Interviewer: What chemical problem does this site pose?

Designer: The target, a six-bladed beta-propeller from Chloroflexota (possibly one domain of a larger protein), presents aromatic and aliphatic side chains on its strands, bordered by charges. A binder has to cover the greasy patch while accommodating that polar rim. All structures and binding effects here come from evaluating computer models, not from measurement.

Interviewer: The target sequence is: MQKRISETSVAVDEIAQGGSRDIWVSVGYGANLVHRYSRDGGYNFTIDGSHGAGHFNCPHGIFIDRRRDLPELYVADRANSRIQVFDLEGRLIWSFGSDF

The starting design, a 69-residue helical minibinder, is: PSVMDRAFRRLIQAVIRIRDGDPSALAEVERALEEMAREYRAQGLEKEVANLRAFVSRARRLREEAERR

Here is the predicted structure of the unmutated complex.
């Protein structure tokens, strides 16, 4: 059994919520990246947090919130004790817990 | 969805409420992180527990500061 030390987490930008079906994948433990793919598997881009509140450290859970006009990507930047929030182009909107 | 997945969703919903101007949701952030830490500890994943304990401590400090105002 993989004891929740999986290096990846996946979020799909669901059509039911107005999404594109693009697929967002976080990769922890070593790589520390979040990738965006189109629904057909084509690679779009990667963010590493450096243009946000700082480089990711063991990012894990990711979540897309489309209840606002501007959709938002939430990344659990676990080893940095924060959540970083981006637009779907990878630009930082806000962070929670990151005061250092 | 797993217990961990549900706890993570609770965490994010609380953070969204804080962003929407409801700082009382800080208590739920703290609670959700503690639940996640308990789940990792039950699975023997002590590194993950340590990471979440640091996050819990940070969330607790924020809640206490908000309550002093």
């Amino acid at each position: 059994m993989q004891k929740r030390i999986s290096e990846t987490s996946v979020a799909v930008d669901e059509i039911a919520q107005g999404g594109s079906r693009d697929i967002w994948v976080s990769v922890g433990y070593g790589a520390n990246l979040v990738h965006r793919y189109s629904r057909d598997g084509g690679y779009n881009f990667t963010i590493d947090g450096s243009h946000g509140a700082g480089h990711f450290n063991c990012p894990h859970g990711i979540f897309i919130d489309r209840r606002r006009d501007l959709p938002e990507l939430y990344v659990a930047d676990r080893a940095n004790s924060r959540i970083q929030v981006f637009d779907l182009e990878g630009r930082l909107i806000w962070s929670f817990g990151s005061d250092f | 969805p797993s217990v961990m997945d549900r706890a993570f969703r609770r965490l994010i919903q609380a953070v969204i409420r804080i962003r929407d101007g409801d700082p009382s949701a800080l208590a739920e952030v703290e609670r959700a992180l503690e639940e996640m830490a308990r789940e990792y500890r039950a699975q023997g994943l002590e590194k993950e527990v340590a990471n979440l304990r640091a996050f819990v401590s940070r969330a607790r400090r924020l809640r206490e500061e908000a309550e002093r105002r």

Each variant is compared with the template, the best design so far. What does Y40F/F55M/R58H do to the binder?

Designer: It ranks better and becomes the template. In helix 3, H58 keeps the arginine's hydrogen bond to the backbone of target G97 and now rests against W94 and F96. M55 stays by target S81, R82 and F96, trading I83 for G97. F40, in helix 2, only grazes the target, as the tyrosine did. The whole pose shifts, so no single swap can take the credit.

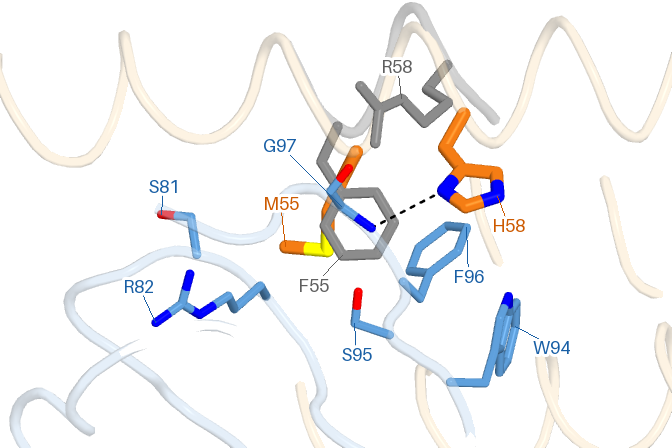
R58H and F55M near target S81, W94, F96 and G97, with the old binder laid onto the new pose, old side chains gray, new ones orange and target residues blue. Dashes in these pictures mark polar contacts in a single prediction; the text follows the consensus of the predictions, so the two can differ.

Interviewer: What about I16Q/R19D, in helix 1?

Designer: It ranks far worse, with no reliable placement. In the template, I16 lies against target F63, D65 and Y74, while R19 forms a salt bridge with E72 and a hydrogen bond with Y74. Glutamine makes a nonpolar contact polar, and aspartate could repel E72; either might be responsible.

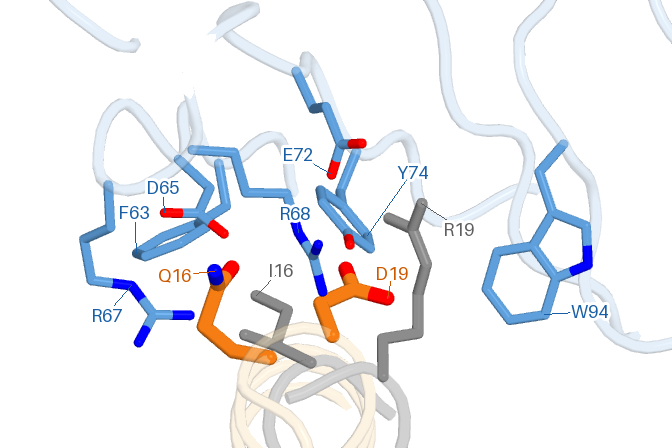
R19D and I16Q laid onto the earlier pose, near target F63, D65, E72 and Y74.

Interviewer: And D5E/R19K, which preserves both charges?

Designer: A large predicted loss, with the pose uncertain. Binder D5, in helix 1, hydrogen-bonds to target H60 and pairs with R78. Glutamate is longer, and lysine lacks arginine's broad hydrogen-bonding head, so charge alone appears insufficient at one position or both.

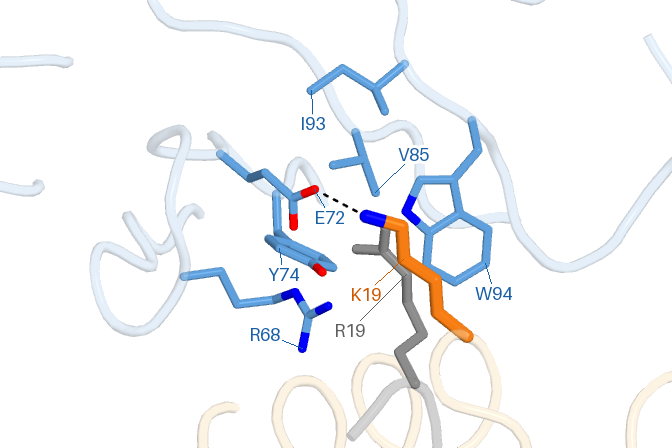
R19K near target R68, E72, Y74 and W94.

Interviewer: How does F8W/R61F fare?

Designer: The modelled interaction gets stronger, and both swaps are kept. In helix 1, W8 retains target A76 and R78 and exchanges I83 for S81 and R82. Binder position 61, in helix 3, had no steady partner, but its new ring meets target F100. Both plausibly bury more surface.

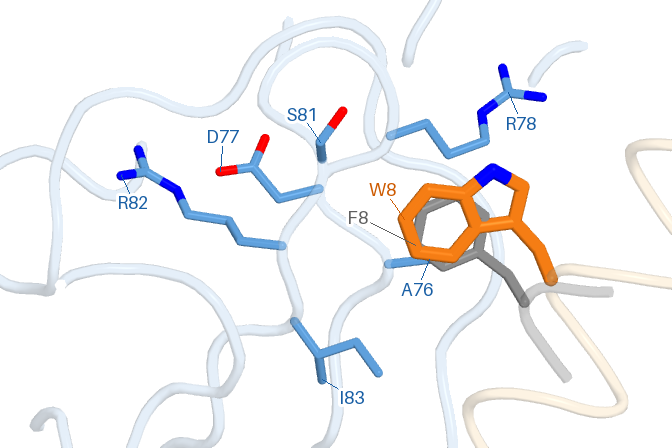
F8W near target A76, R78, S81, R82 and I83.

Interviewer: What happens with I16A/M55F?

Designer: It ranks far worse, and no dependable pose emerges. Alanine probably cannot fill I16's place against target Y74. Phenylalanine is stiffer than M55, which lies along target S81, R82 and F96, but the starting design accommodated it, so I lean toward the shortened residue 16 as the cause.

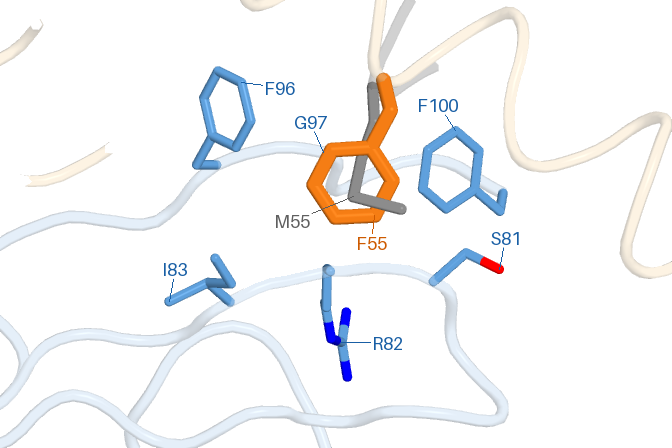
M55F near target S81, R82, I83 and F96.

Interviewer: And P1M/I18L?

Designer: A predicted gain, so both enter the template. Neither the binder's first residue nor position 18 in helix 1 touches the target steadily, before or after. Elsewhere, binder D5 recovers its hydrogen bond to target H60 and R19 loses some packing against Y74. The contacts offer no clear explanation.

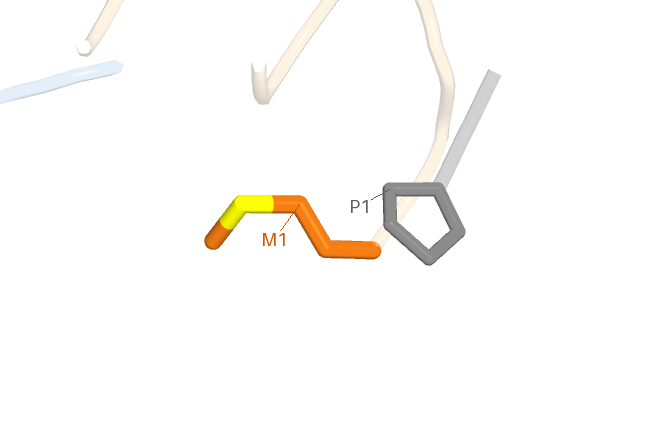
P1M, with no target residue close enough to be drawn.

Interviewer: What comes of R9M/A54G?

Designer: This pair is predicted to boost binding and is carried forward. R9, in helix 1, had no steady contact, whereas methionine reaches target G61 and F63, extending the nonpolar face. In helix 3, glycine largely gives up alanine's contacts with target G97 and F100. M9 seems the likelier contributor, though it is not isolated.

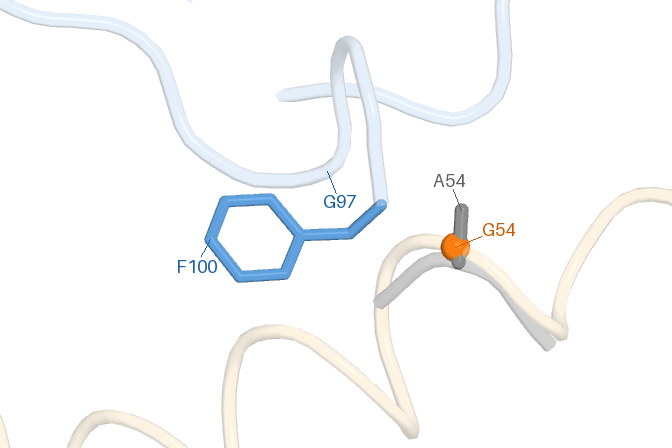
A54G near target G97 and F100.

Interviewer: How about I12Q/V15I, both in helix 1?

Designer: The modelled interaction gets much weaker. I12 sits among target F63, Y74 and I83. Glutamine gains a hydrogen bond to the G61 backbone but loses Y74, and binder M9 loses its contacts too. I15 keeps valine's partners, target I83, W94 and F96. An amide may be poorly suited to such oily surroundings.

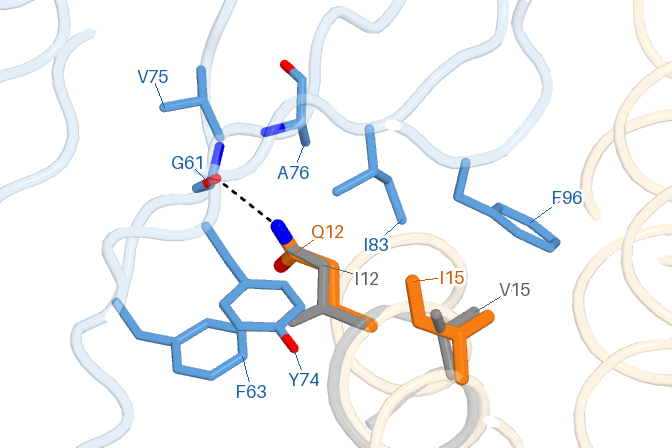
I12Q and V15I near target G61, F63, Y74, I83 and F96.

Interviewer: What does D5R/A59I do?

Designer: It ranks far worse, leaving the binder's position unresolved. Arginine puts a positive charge where D5 paired with target R78. In helix 3, isoleucine adds bulk where A59 already touches target F96. Repulsion and crowding are both plausible.

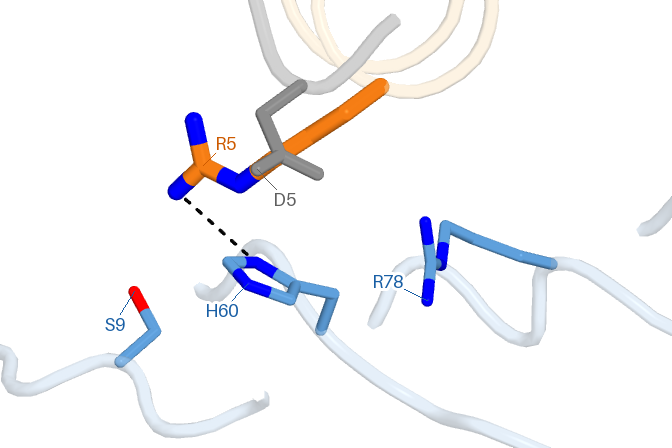
D5R near target H60 and R78.

Interviewer: And D5Q/V15I?

Designer: That is predicted to diminish binding. Q5 still hydrogen-bonds to target H60 but, being neutral, forfeits the salt bridge with R78. I15 adds target Y74 to its partners, which does not rescue the pair. The milder decline here suggests that Q12 did much of the harm in I12Q/V15I.

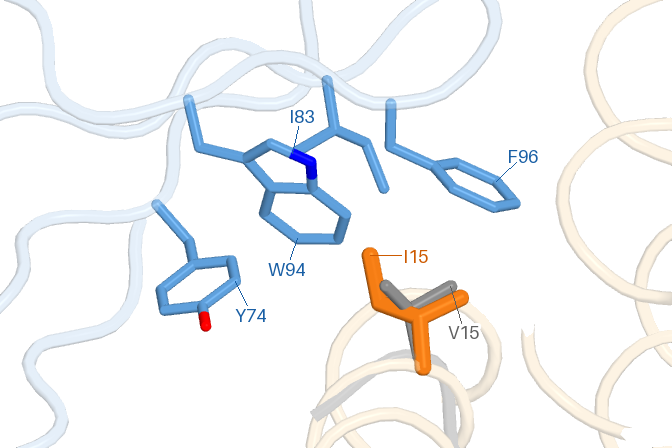
V15I near target Y74, I83, W94 and F96.

Interviewer: Where does D20L/N51F/M55A land?

Designer: Far below the template in rank. In helix 1, L20 replaces salt bridges to target R67 and R68 with plain contact. In helix 3, F51 reaches target S81 and G97, where asparagine only brushed S81, while A55 keeps F96 but loses S81. Binder I12 and V15 also lose contacts, hinting that the central packing is disturbed.

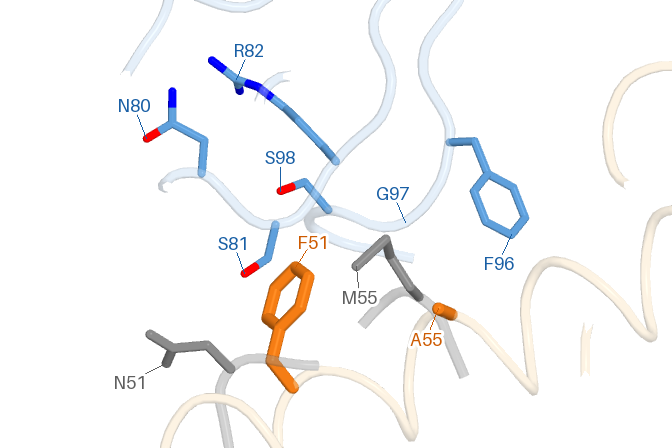
M55A and N51F near target S81, R82, F96 and G97.

Interviewer: What about D5Q/V15A?

Designer: The modelled interaction gets weaker. Q5 again keeps target H60 without the R78 salt bridge, and A15 holds only F96, losing I83 and W94. Both D5Q variants decline, which is consistent with the charge mattering, although both also alter position 15.

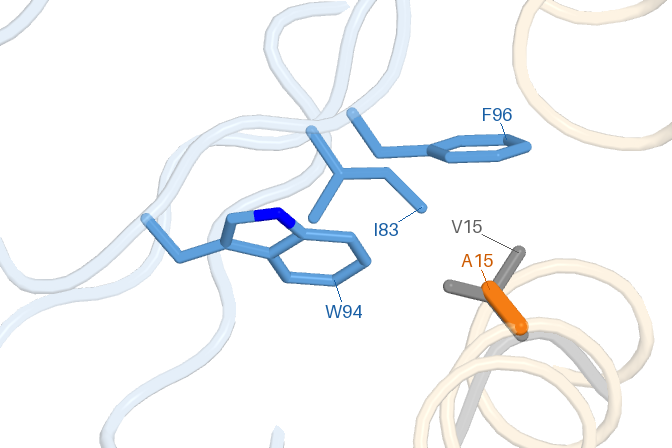
V15A near target I83, W94 and F96.

Interviewer: And L11K/I12F/L62V?

Designer: A large predicted loss, without a trustworthy pose. Lysine brings charge to where L11, in helix 1, touches target I83. Phenylalanine may overfill I12's space among target F63, Y74 and I83. Valine shortens binder L62, in helix 3, which reaches target W94 and F96. These effects cannot be separated.

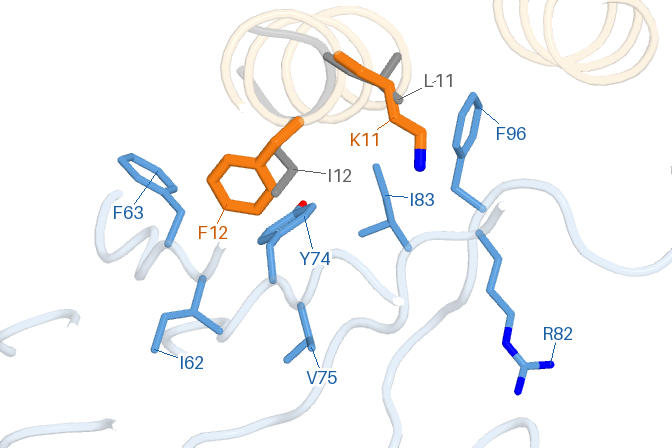
I12F and L11K laid onto the earlier pose, near target F63, Y74, I83 and F96.

Interviewer: How does R19H/D20L compare?

Designer: It ranks about the same, so the template stays. The salt bridges to target E72, R67 and R68 disappear, along with the Y74 hydrogen bond. However, H19 keeps W94 and forms a backbone hydrogen bond with R68, while L20 lies against both target arginines. Removing R19's like charge beside R68 may also compensate. These bridges look replaceable, which points toward N51F or M55A in the earlier D20L variant.

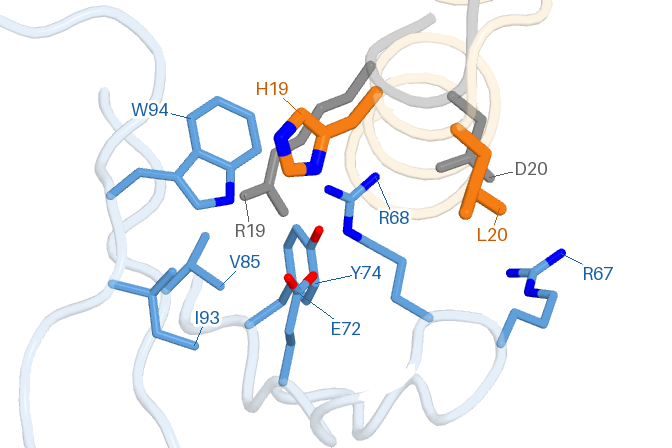
R19H and D20L near target R67, R68, E72 and W94.

Interviewer: What follows from W8V/V15T?

Designer: It is predicted to diminish binding sharply. V8 retains only target R78, losing A76, S81 and R82, and binder D5 loses its salt bridge. T15 keeps valine's partners but places a hydroxyl among nonpolar groups. Lost coverage and buried polarity could both contribute.

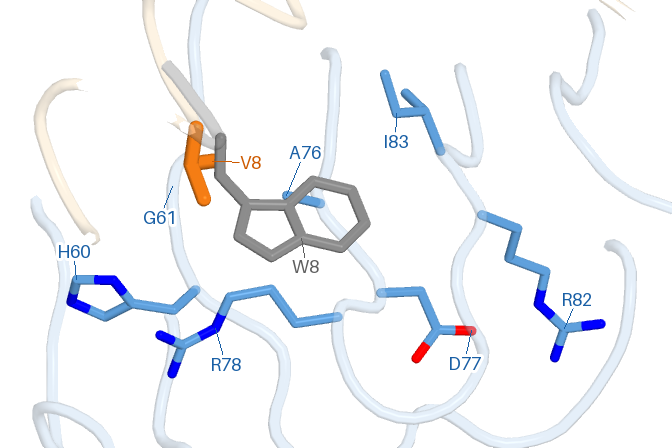
W8V near target A76, R78, R82 and I83.

Interviewer: And D5V/L62N?

Designer: It ranks far worse, and its placement is uncertain. Valine cannot supply D5's polar bonds to target H60 and R78, while asparagine puts an amide where leucine met target W94 and F96. Each side chain seems mismatched to its surroundings.

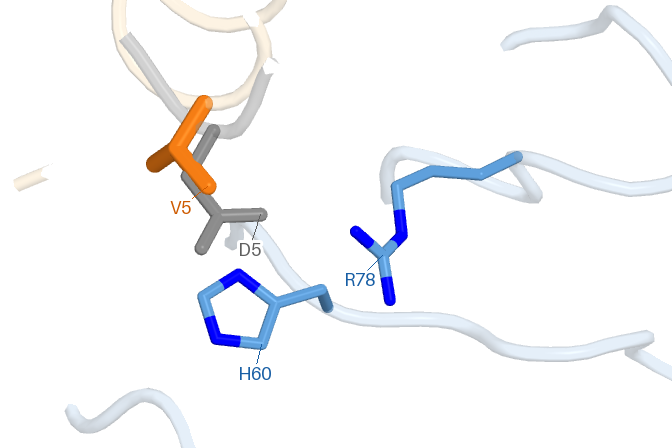
D5V near target H60 and R78.

Interviewer: What does D5E/I12Y give?

Designer: A much weaker modelled interaction. E5 keeps target H60 but misses the R78 salt bridge despite its charge. Y12 retains isoleucine's partners and adds hydrogen bonds to the backbones of target G61 and A76, yet binder W8, M9 and V15 each give up a partner. The ring may displace its neighbours, so added bonds need not mean a better fit.

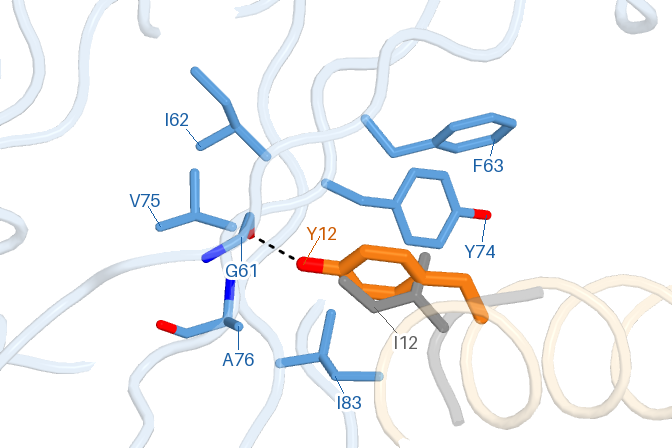
I12Y near target G61, F63, Y74, A76 and I83.

Interviewer: And M9I/I16W?

Designer: The predicted loss is large. I9 keeps target F63 but loses G61. W16 keeps Y74 and reaches R67, but leaves F63 and D65. Isoleucine may lack methionine's reach, and tryptophan may be too bulky for its spot.

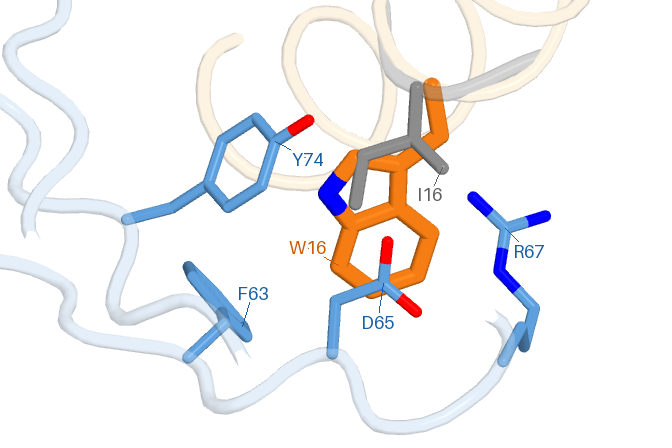
I16W near target F63, D65, R67 and Y74.

Interviewer: Which design comes out on top?

Designer: The template reached with R9M/A54G, which also carries Y40F/F55M/R58H, F8W/R61F and P1M/I18L. It ranks far better than the start and has a confidently predicted interface, though whether it really binds is unknown.

Its sequence is: MSVMDRAWMRLIQAVIRLRDGDPSALAEVERALEEMAREFRAQGLEKEVANLRGMVSHARFLREEAERR

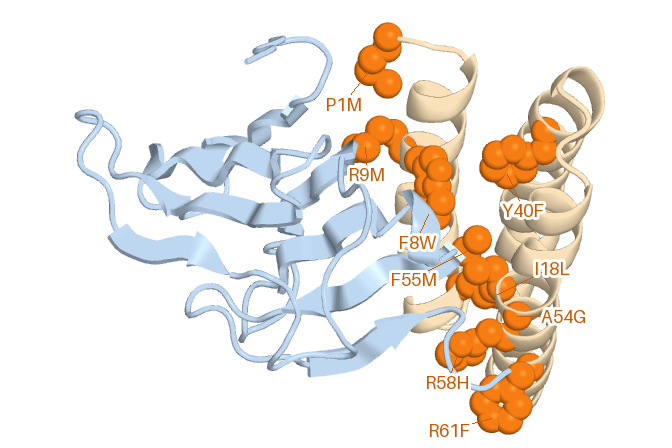
The final complex, with the target pale blue, the binder pale orange and side chains that differ from the start as orange spheres.

Interviewer: So what does this target want from a binder?

Designer: The predictions favor a closely fitted nonpolar face, with the caveat that swaps always came in groups. On helix 1, that means medium-sized aliphatic residues at 11, 12, 15 and 16, covering target F63, Y74, I83, W94 and F96. They also favor a large aromatic at binder position 8, flexible methionine at 9, and a short acid at 5 for target H60 and R78.

On helix 3, they favor M55, H58, a small residue at 59 and L62 around target F96, with an aromatic at 61 against F100. Binder positions 19 and 20 can offer either salt bridges or the histidine and leucine pairing. The changes to avoid are polar groups in the nonpolar centre, aromatic rings at 12 or 16, shrinking 8, 16 or 55, and replacing the aspartate at 5.